# Shaping a nanobody against a YjbQ family protein

The starting design is a nanobody whose CDR2 loop lies along a helix and strand of the target, a YjbQ family protein. Every structure and binding outcome here comes from computation, with nothing measured.

Target: METTAPEQHRDLTDAVRDVVRRSGLASGLCHVMVLHSTAAVVVNETDDPNIGTDISVALDRAIPDRDGWLHDRIDDNASAHIKAALLGPSELVPVRDGELVLGTWQRIILMEFDGPRKRKVHVQLLPS

Starting nanobody, numbered sequentially: QVQLQESGGGLVQAGGSLRLSCAASGSNIGNRSMGWYRQAPGKQREFVAISVLIIEYVAGSVKGRFTISRDNAKNTVYLQMNSLEPEDTAVYYCNVDIGSGEYWGQGTQVTVSA

The predicted pose of the binder on its target:
């Protein structure tokens, strides 16, 4: 699966629900982790797609590209690494009665900071 | 109308490897949910693996041995099966869910001899 823009957000919630359903897990924890250092996973809103855009814009303002970062001497993507580190690569979401425990507005979102790229997301299910 | 064709099954010794393929025709499977299931004689069909969007997940019983992948250019999903055990002997079925319905292949036999 590839992202399609340098910065992008993508709702993973329904895909994660499908994994939980097919696994048969009734109760436990669902860990969602992007296996890359320049992307992140957050729980936030997608009903208004502007929220994801605003997060990216805010991070761009706080962490500009090519702002004297040492890693830019190697790969010219230091800002993407910093943004990903601030948000984190993973989320833990409870499972109860076979369903993800999310609030009405909460979605599991992949945040891309160094795209377009092929990205892998790992889901780990832990029964309880 | 989606049609699924599994291939790559066969007879293999314990510890061996096989790669199953599932080619879809009649629609582009894209990022849709596509999975592998298996059914041993006299047993219920059991979930093996799923690929959906950018997520890949395998059942606990095959974790570390089986890997699911896809090639969207070929409209095909793969199941790489390593370190096969006699208990993996089953007919393996491909499945896709495209919103309008769930579609199944005819299956491919995998037989693992001791």
């Amino acid at each position: 699966m590839e992202t399609t823009a340098p910065e992008q957000h993508r709702d993973l919630t329904d895909a994660v629900r499908d994994v939980v359903r097919r696994s048969g897990l009734a109760s436990g924890l669902c860990h969602v982790m992007v296996l890359h250092s320049t992307a992140a996973v957050v729980v936030n809103e997608t009903d208004d797609p502007n929220i994801g855009t605003d997060i990216s814009v805010a991070l761009d303002r706080a962490i500009p590209d090519r702002d004297g970062w040492l890693h830019d001497r190697i790969d010219d993507n230091a800002s993407a690494h910093i943004k990903a580190a601030l948000l984190g690569p993973s989320e833990l979401v409870p499972v109860r009665d076979g369903e993800l425990v999310l609030g009405t507005w909460q979605r599991i979102i992949l945040m891309e900071f160094d795209g377009p790229r092929k990205r892998k997301v790992h889901v780990q299910l832990l029964p309880s | 109308q989606v049609q699924l064709q599994e291939s790559g099954g066969g007879l293999v010794q314990a510890g061996g490897s096989l790669r199953l393929s599932c080619a879809a025709s009649g629609s582009n499977i894209g990022n849709r949910s596509m999975g592998w299931y298996r059914q041993a004689p006299g047993k219920q069909r059991e979930f093996v693996a799923i690929s959906v969007l950018i997520i890949e997940y395998v059942a606990g019983s095959v974790k570390g041995r089986f890997t699911i992948s896809r090639d969207n250019a070929k409209n095909t999903v793969y199941l790489q099966m390593n370190s096969l055990e006699p208990e993996d002997t089953a007919v393996y079925y491909c499945n896709v869910d495209i919103g309008s319905g769930e579609y199944w292949g005819q299956g491919t036999q995998v037989t693992v001899s001791a």

The binder's V52, L53, I54, I55 and Y57 cover a largely hydrophobic patch that includes target A15, V19 and V121. Binder S33, Y37 and N95 hydrogen-bond to target R22. Each mutant is compared with the baseline, the best design so far.

## 1. S33N

Binder S33, in CDR1, hydrogen-bonds to target D18 and R22. What does asparagine do here?

Prediction: Computed binding goes down, and no reliable pose emerges. The larger amide may not fit where the hydroxyl does.

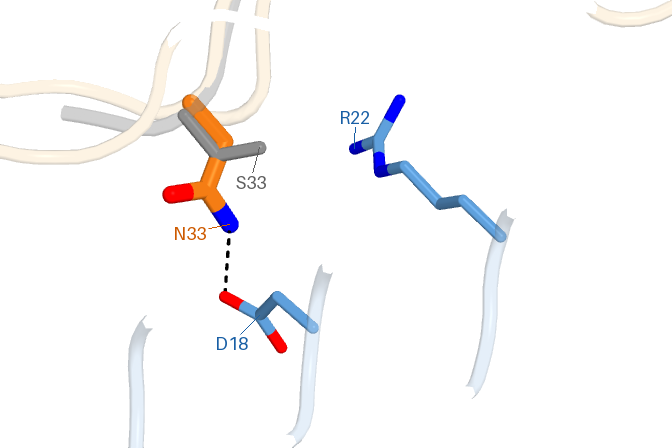
S33N near target D18 and R22, with the old side chain gray, the new one orange and target residues blue. These views use one predicted model apiece and draw its polar contacts as dashes; the text goes by what most predictions agree on, which may be fewer bonds.

## 2. I54P

Binder I54 rests against target M1, L12 and V121, with a backbone hydrogen bond to V121. How does proline fare?

Prediction: Affinity is expected to stay about the same. Proline keeps these contacts, although binder S33 loses its hydrogen bonds and L53 leaves target A15. The baseline stands.

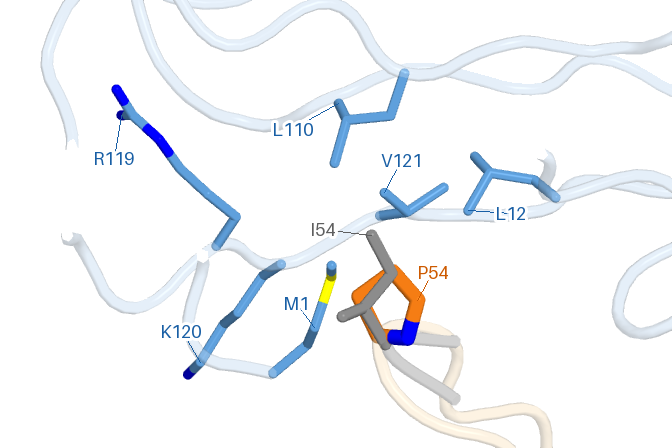
I54P with target M1, L12, V121 and their neighbours.

## 3. I50D

In CDR2, binder I50 leans on target R22. What if it becomes aspartate?

Prediction: The mutation is expected to reduce affinity. The pose is uncertain, but losing nonpolar contact and placing a charge near target D18 could both be costly.

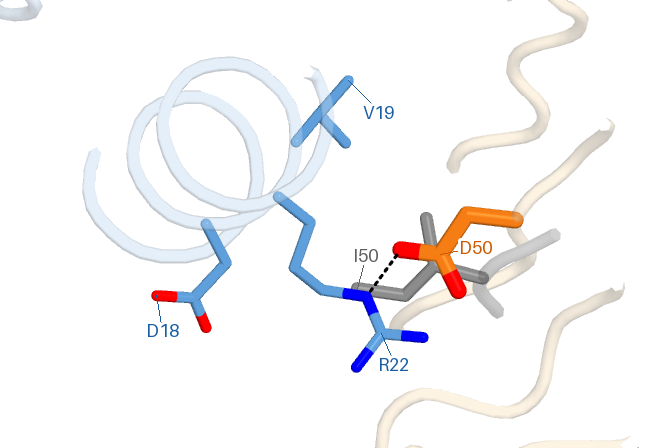
I50D beside target D18, V19 and R22.

## 4. E56Q

Binder E56, in CDR2, only grazes target V121. What follows when glutamine removes its charge?

Prediction: Predicted affinity is lower, with no dependable pose. So faint a contact does not explain the loss.

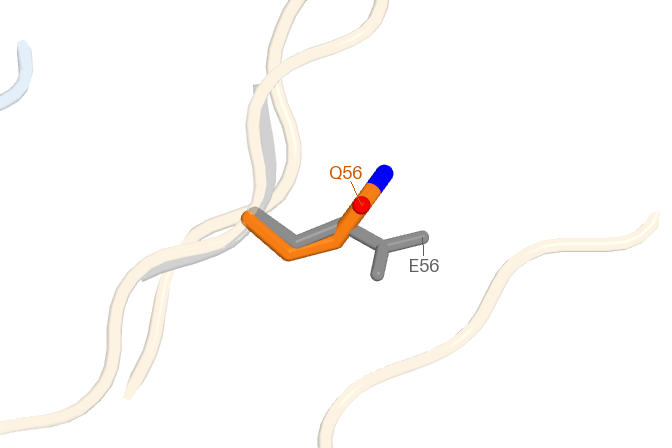
E56Q, with no target residue close enough to draw.

## 5. L53D

Binder L53 lies against target M1, R10 and A15. How does aspartate compare?

Prediction: Computed binding goes up. D53 trades that packing for a salt bridge with R10, suggesting that this spot suits a complementary charge. L53D joins the baseline.

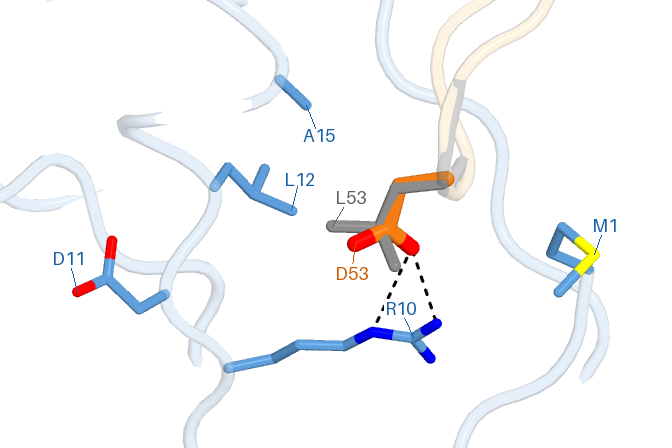
L53D among target M1, R10, D11, L12 and A15.

## 6. G35S

Binder G35, in CDR1, has no lasting contact with the target. What happens with serine?

Prediction: The modelled interface improves. S35 hydrogen-bonds to target R22, probably because a small hydroxyl can reach the arginine without crowding it. G35S is carried forward.

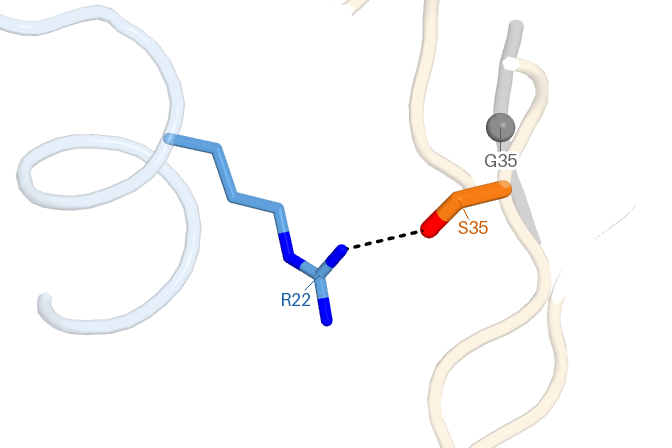
G35S next to target R22.

## 7. G30V

Binder G30, also in CDR1, makes no consistent target contact. Does valine change anything?

Prediction: Computed binding holds roughly level, and V30 stays off the target. Binder E102 gains a salt bridge with target R21, perhaps offsetting the loss of binder N31's contact with M1 and S33's bond to R22. The baseline is unchanged.

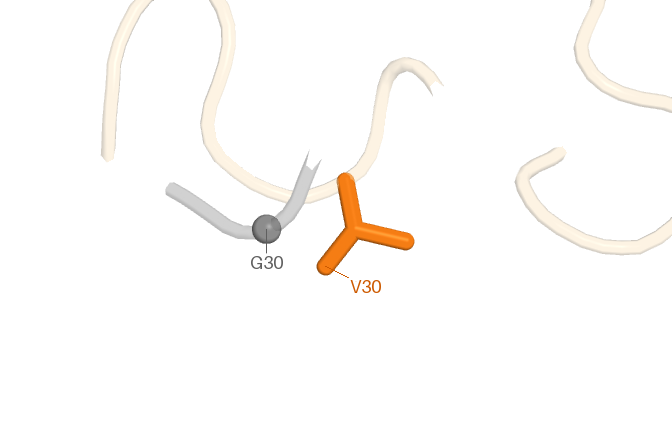
G30V, with no target residue near enough to show.

## 8. I50S

Binder I50 now contacts target D18 and R22. What is the effect of serine?

Prediction: The modelled interface deteriorates. S50 only brushes those residues, so lost packing is the likely cost. Elsewhere, binder F47 meets target S23 and E56 forms a backbone bond with V121, while binder D97 approaches the similarly charged D18.

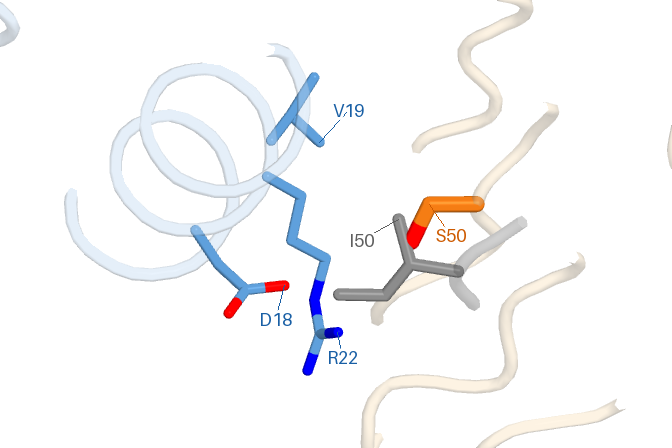
I50S beside target D18, V19 and R22.

## 9. N95K

Binder N95, in CDR3, makes only glancing contact with target R22 in this baseline. How does lysine fare?

Prediction: Predicted affinity is far lower, and the pose cannot be trusted. A long, positive side chain would plausibly repel and crowd R22.

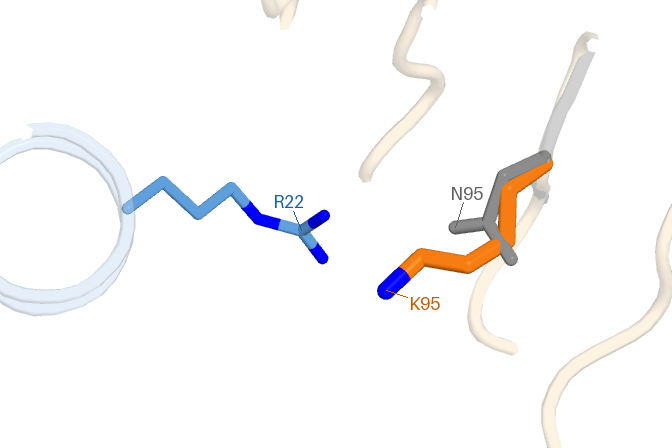
N95K laid onto the earlier design's pose, beside target R22.

## 10. S33D

Binder S33 currently hydrogen-bonds to target R22. What does aspartate bring?

Prediction: Computed binding goes down sharply. D33 forms a salt bridge with R22 but sits close to the negative target D18. Since neutral asparagine also lost ground, extra bulk may hurt alongside repulsion.

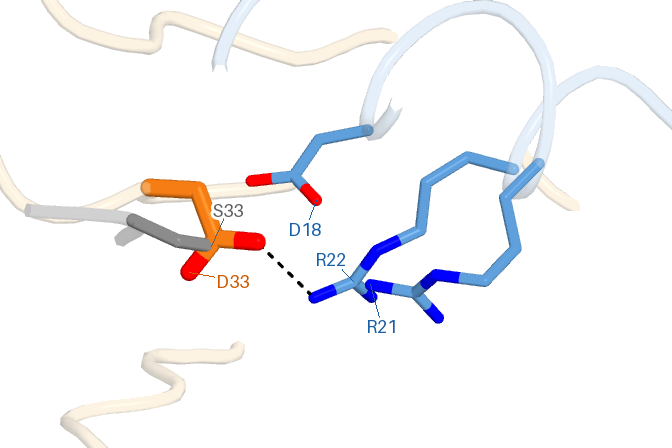
S33D with target D18, R21 and R22.

## 11. N95H

What if binder N95, at the fringe of target R22, becomes histidine?

Prediction: Expected affinity is essentially unchanged, although H95 hydrogen-bonds to R22. Histidine is usually uncharged, which may explain why it is tolerated where lysine is not. N95 stays.

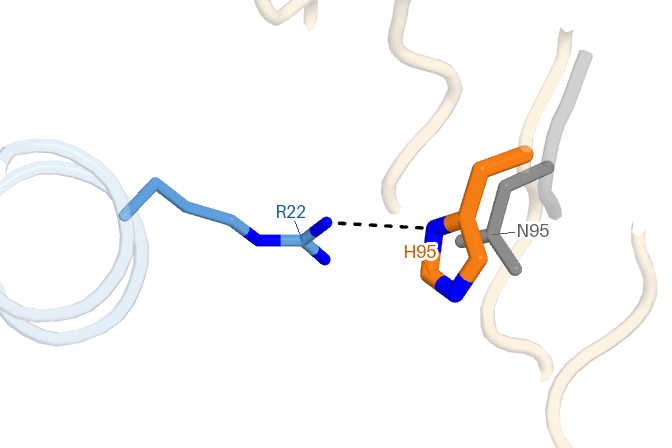
N95H next to target R22.

## 12. G30S

How does serine compare with binder G30, which has no regular target partner?

Prediction: The modelled interface is about as good as before. S30 skims target M1, while binder N31 loses M1 and S33 loses its bond to R22. This position seems peripheral, and glycine remains.

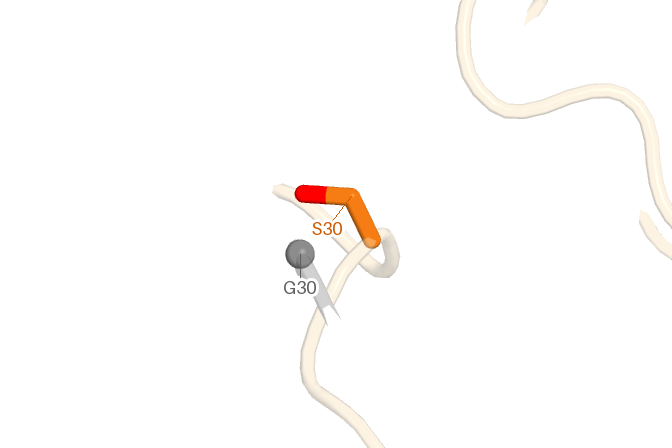
G30S, with no target residue within drawing range.

## 13. I50V

Binder I50 sits against target D18 and R22. What happens when it shortens to valine?

Prediction: The mutation is expected to enhance affinity. V50 keeps the R22 packing and leaves D18. Binder F47 meets target S23 and D97 nears D18, but both also happen with serine, so valine's compact, nonpolar shape is the likelier explanation. I50V enters the baseline.

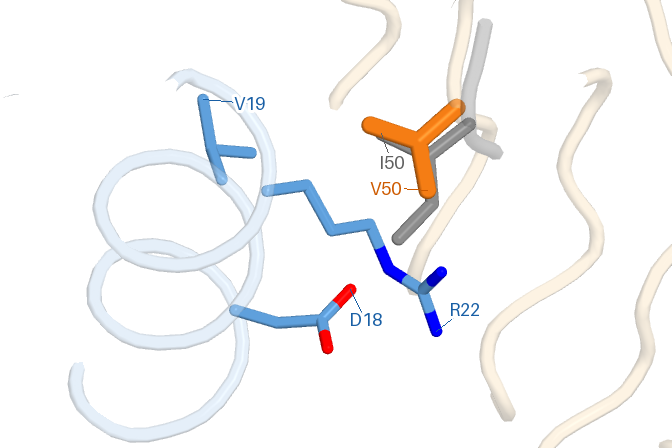
I50V beside target D18, V19 and R22.

## 14. I54M

Binder I54 touches target M1, L12 and V121, without its backbone bond in this baseline. What does methionine do?

Prediction: The mutation is predicted to improve binding. M54 keeps M1 and V121, exchanges L12 for R10, L110 and R119, and restores the backbone bond to V121. Its flexible chain probably reaches surface that isoleucine and proline cannot. I54M is kept.

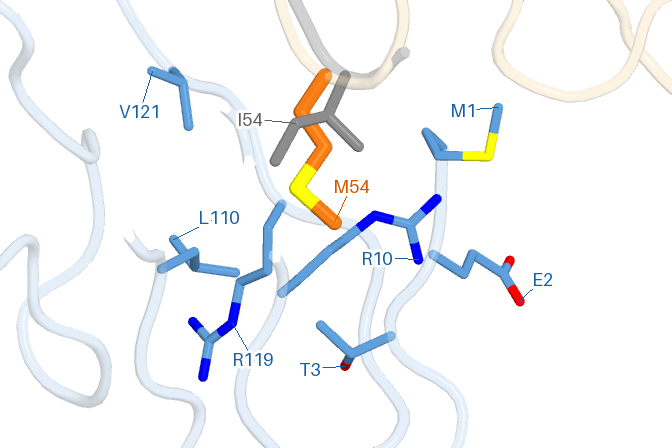
I54M among target M1, R10, L110, R119, V121 and nearby residues.

## 15. E56Y

Binder E56 lightly touches target K120 and V121. How does tyrosine fare?

Prediction: The mutation is predicted to impair binding, even though Y56 lies against K120. Glutamine and tyrosine both remove a negative charge, so a loose attraction to K120 may matter, though the contacts do not establish this. E56 stays.

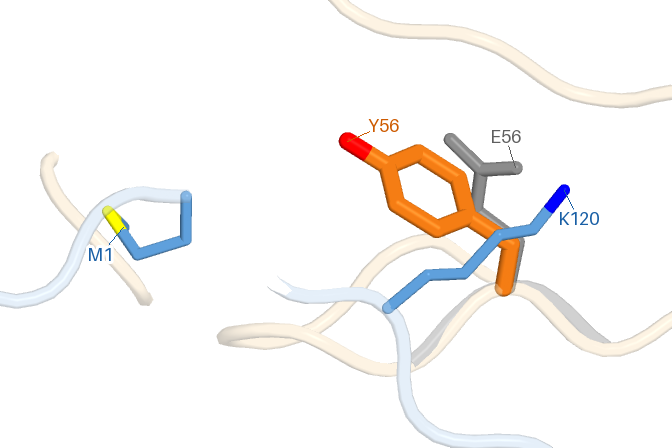
E56Y near target M1 and K120.

## The final design and what the target favors

The best design combines G35S, I50V, L53D and I54M. Its modelled interface is confident, and its predicted affinity is far higher than at the start.

Final nanobody: QVQLQESGGGLVQAGGSLRLSCAASGSNIGNRSMSWYRQAPGKQREFVAVSVDMIEYVAGSVKGRFTISRDNAKNTVYLQMNSLEPEDTAVYYCNVDIGSGEYWGQGTQVTVSA

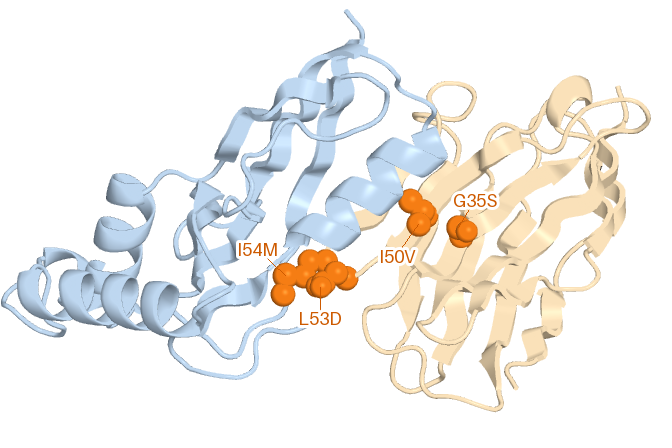
The whole final complex, target pale blue and binder pale orange, with side chains that differ from the start as orange spheres.

Around target R22, the predictions favor uncharged hydrogen-bonding partners: serines at binder positions 33 and 35, Y37, and asparagine or histidine at 95. Nonpolar packing comes from binder F47 and a compact valine at 50.

Along CDR2, they favor aspartate at 53 facing target R10 and flexible methionine at 54, with a backbone bond to target V121. Binder V52, I55 and Y57 cover the hydrophobic patch, though they were never varied.

The predictions argue against asparagine or aspartate at binder position 33, aspartate or serine at 50, lysine at 95, and glutamine or tyrosine in place of E56. A salt bridge is expected to help only where the neighbouring residues also suit the new side chain.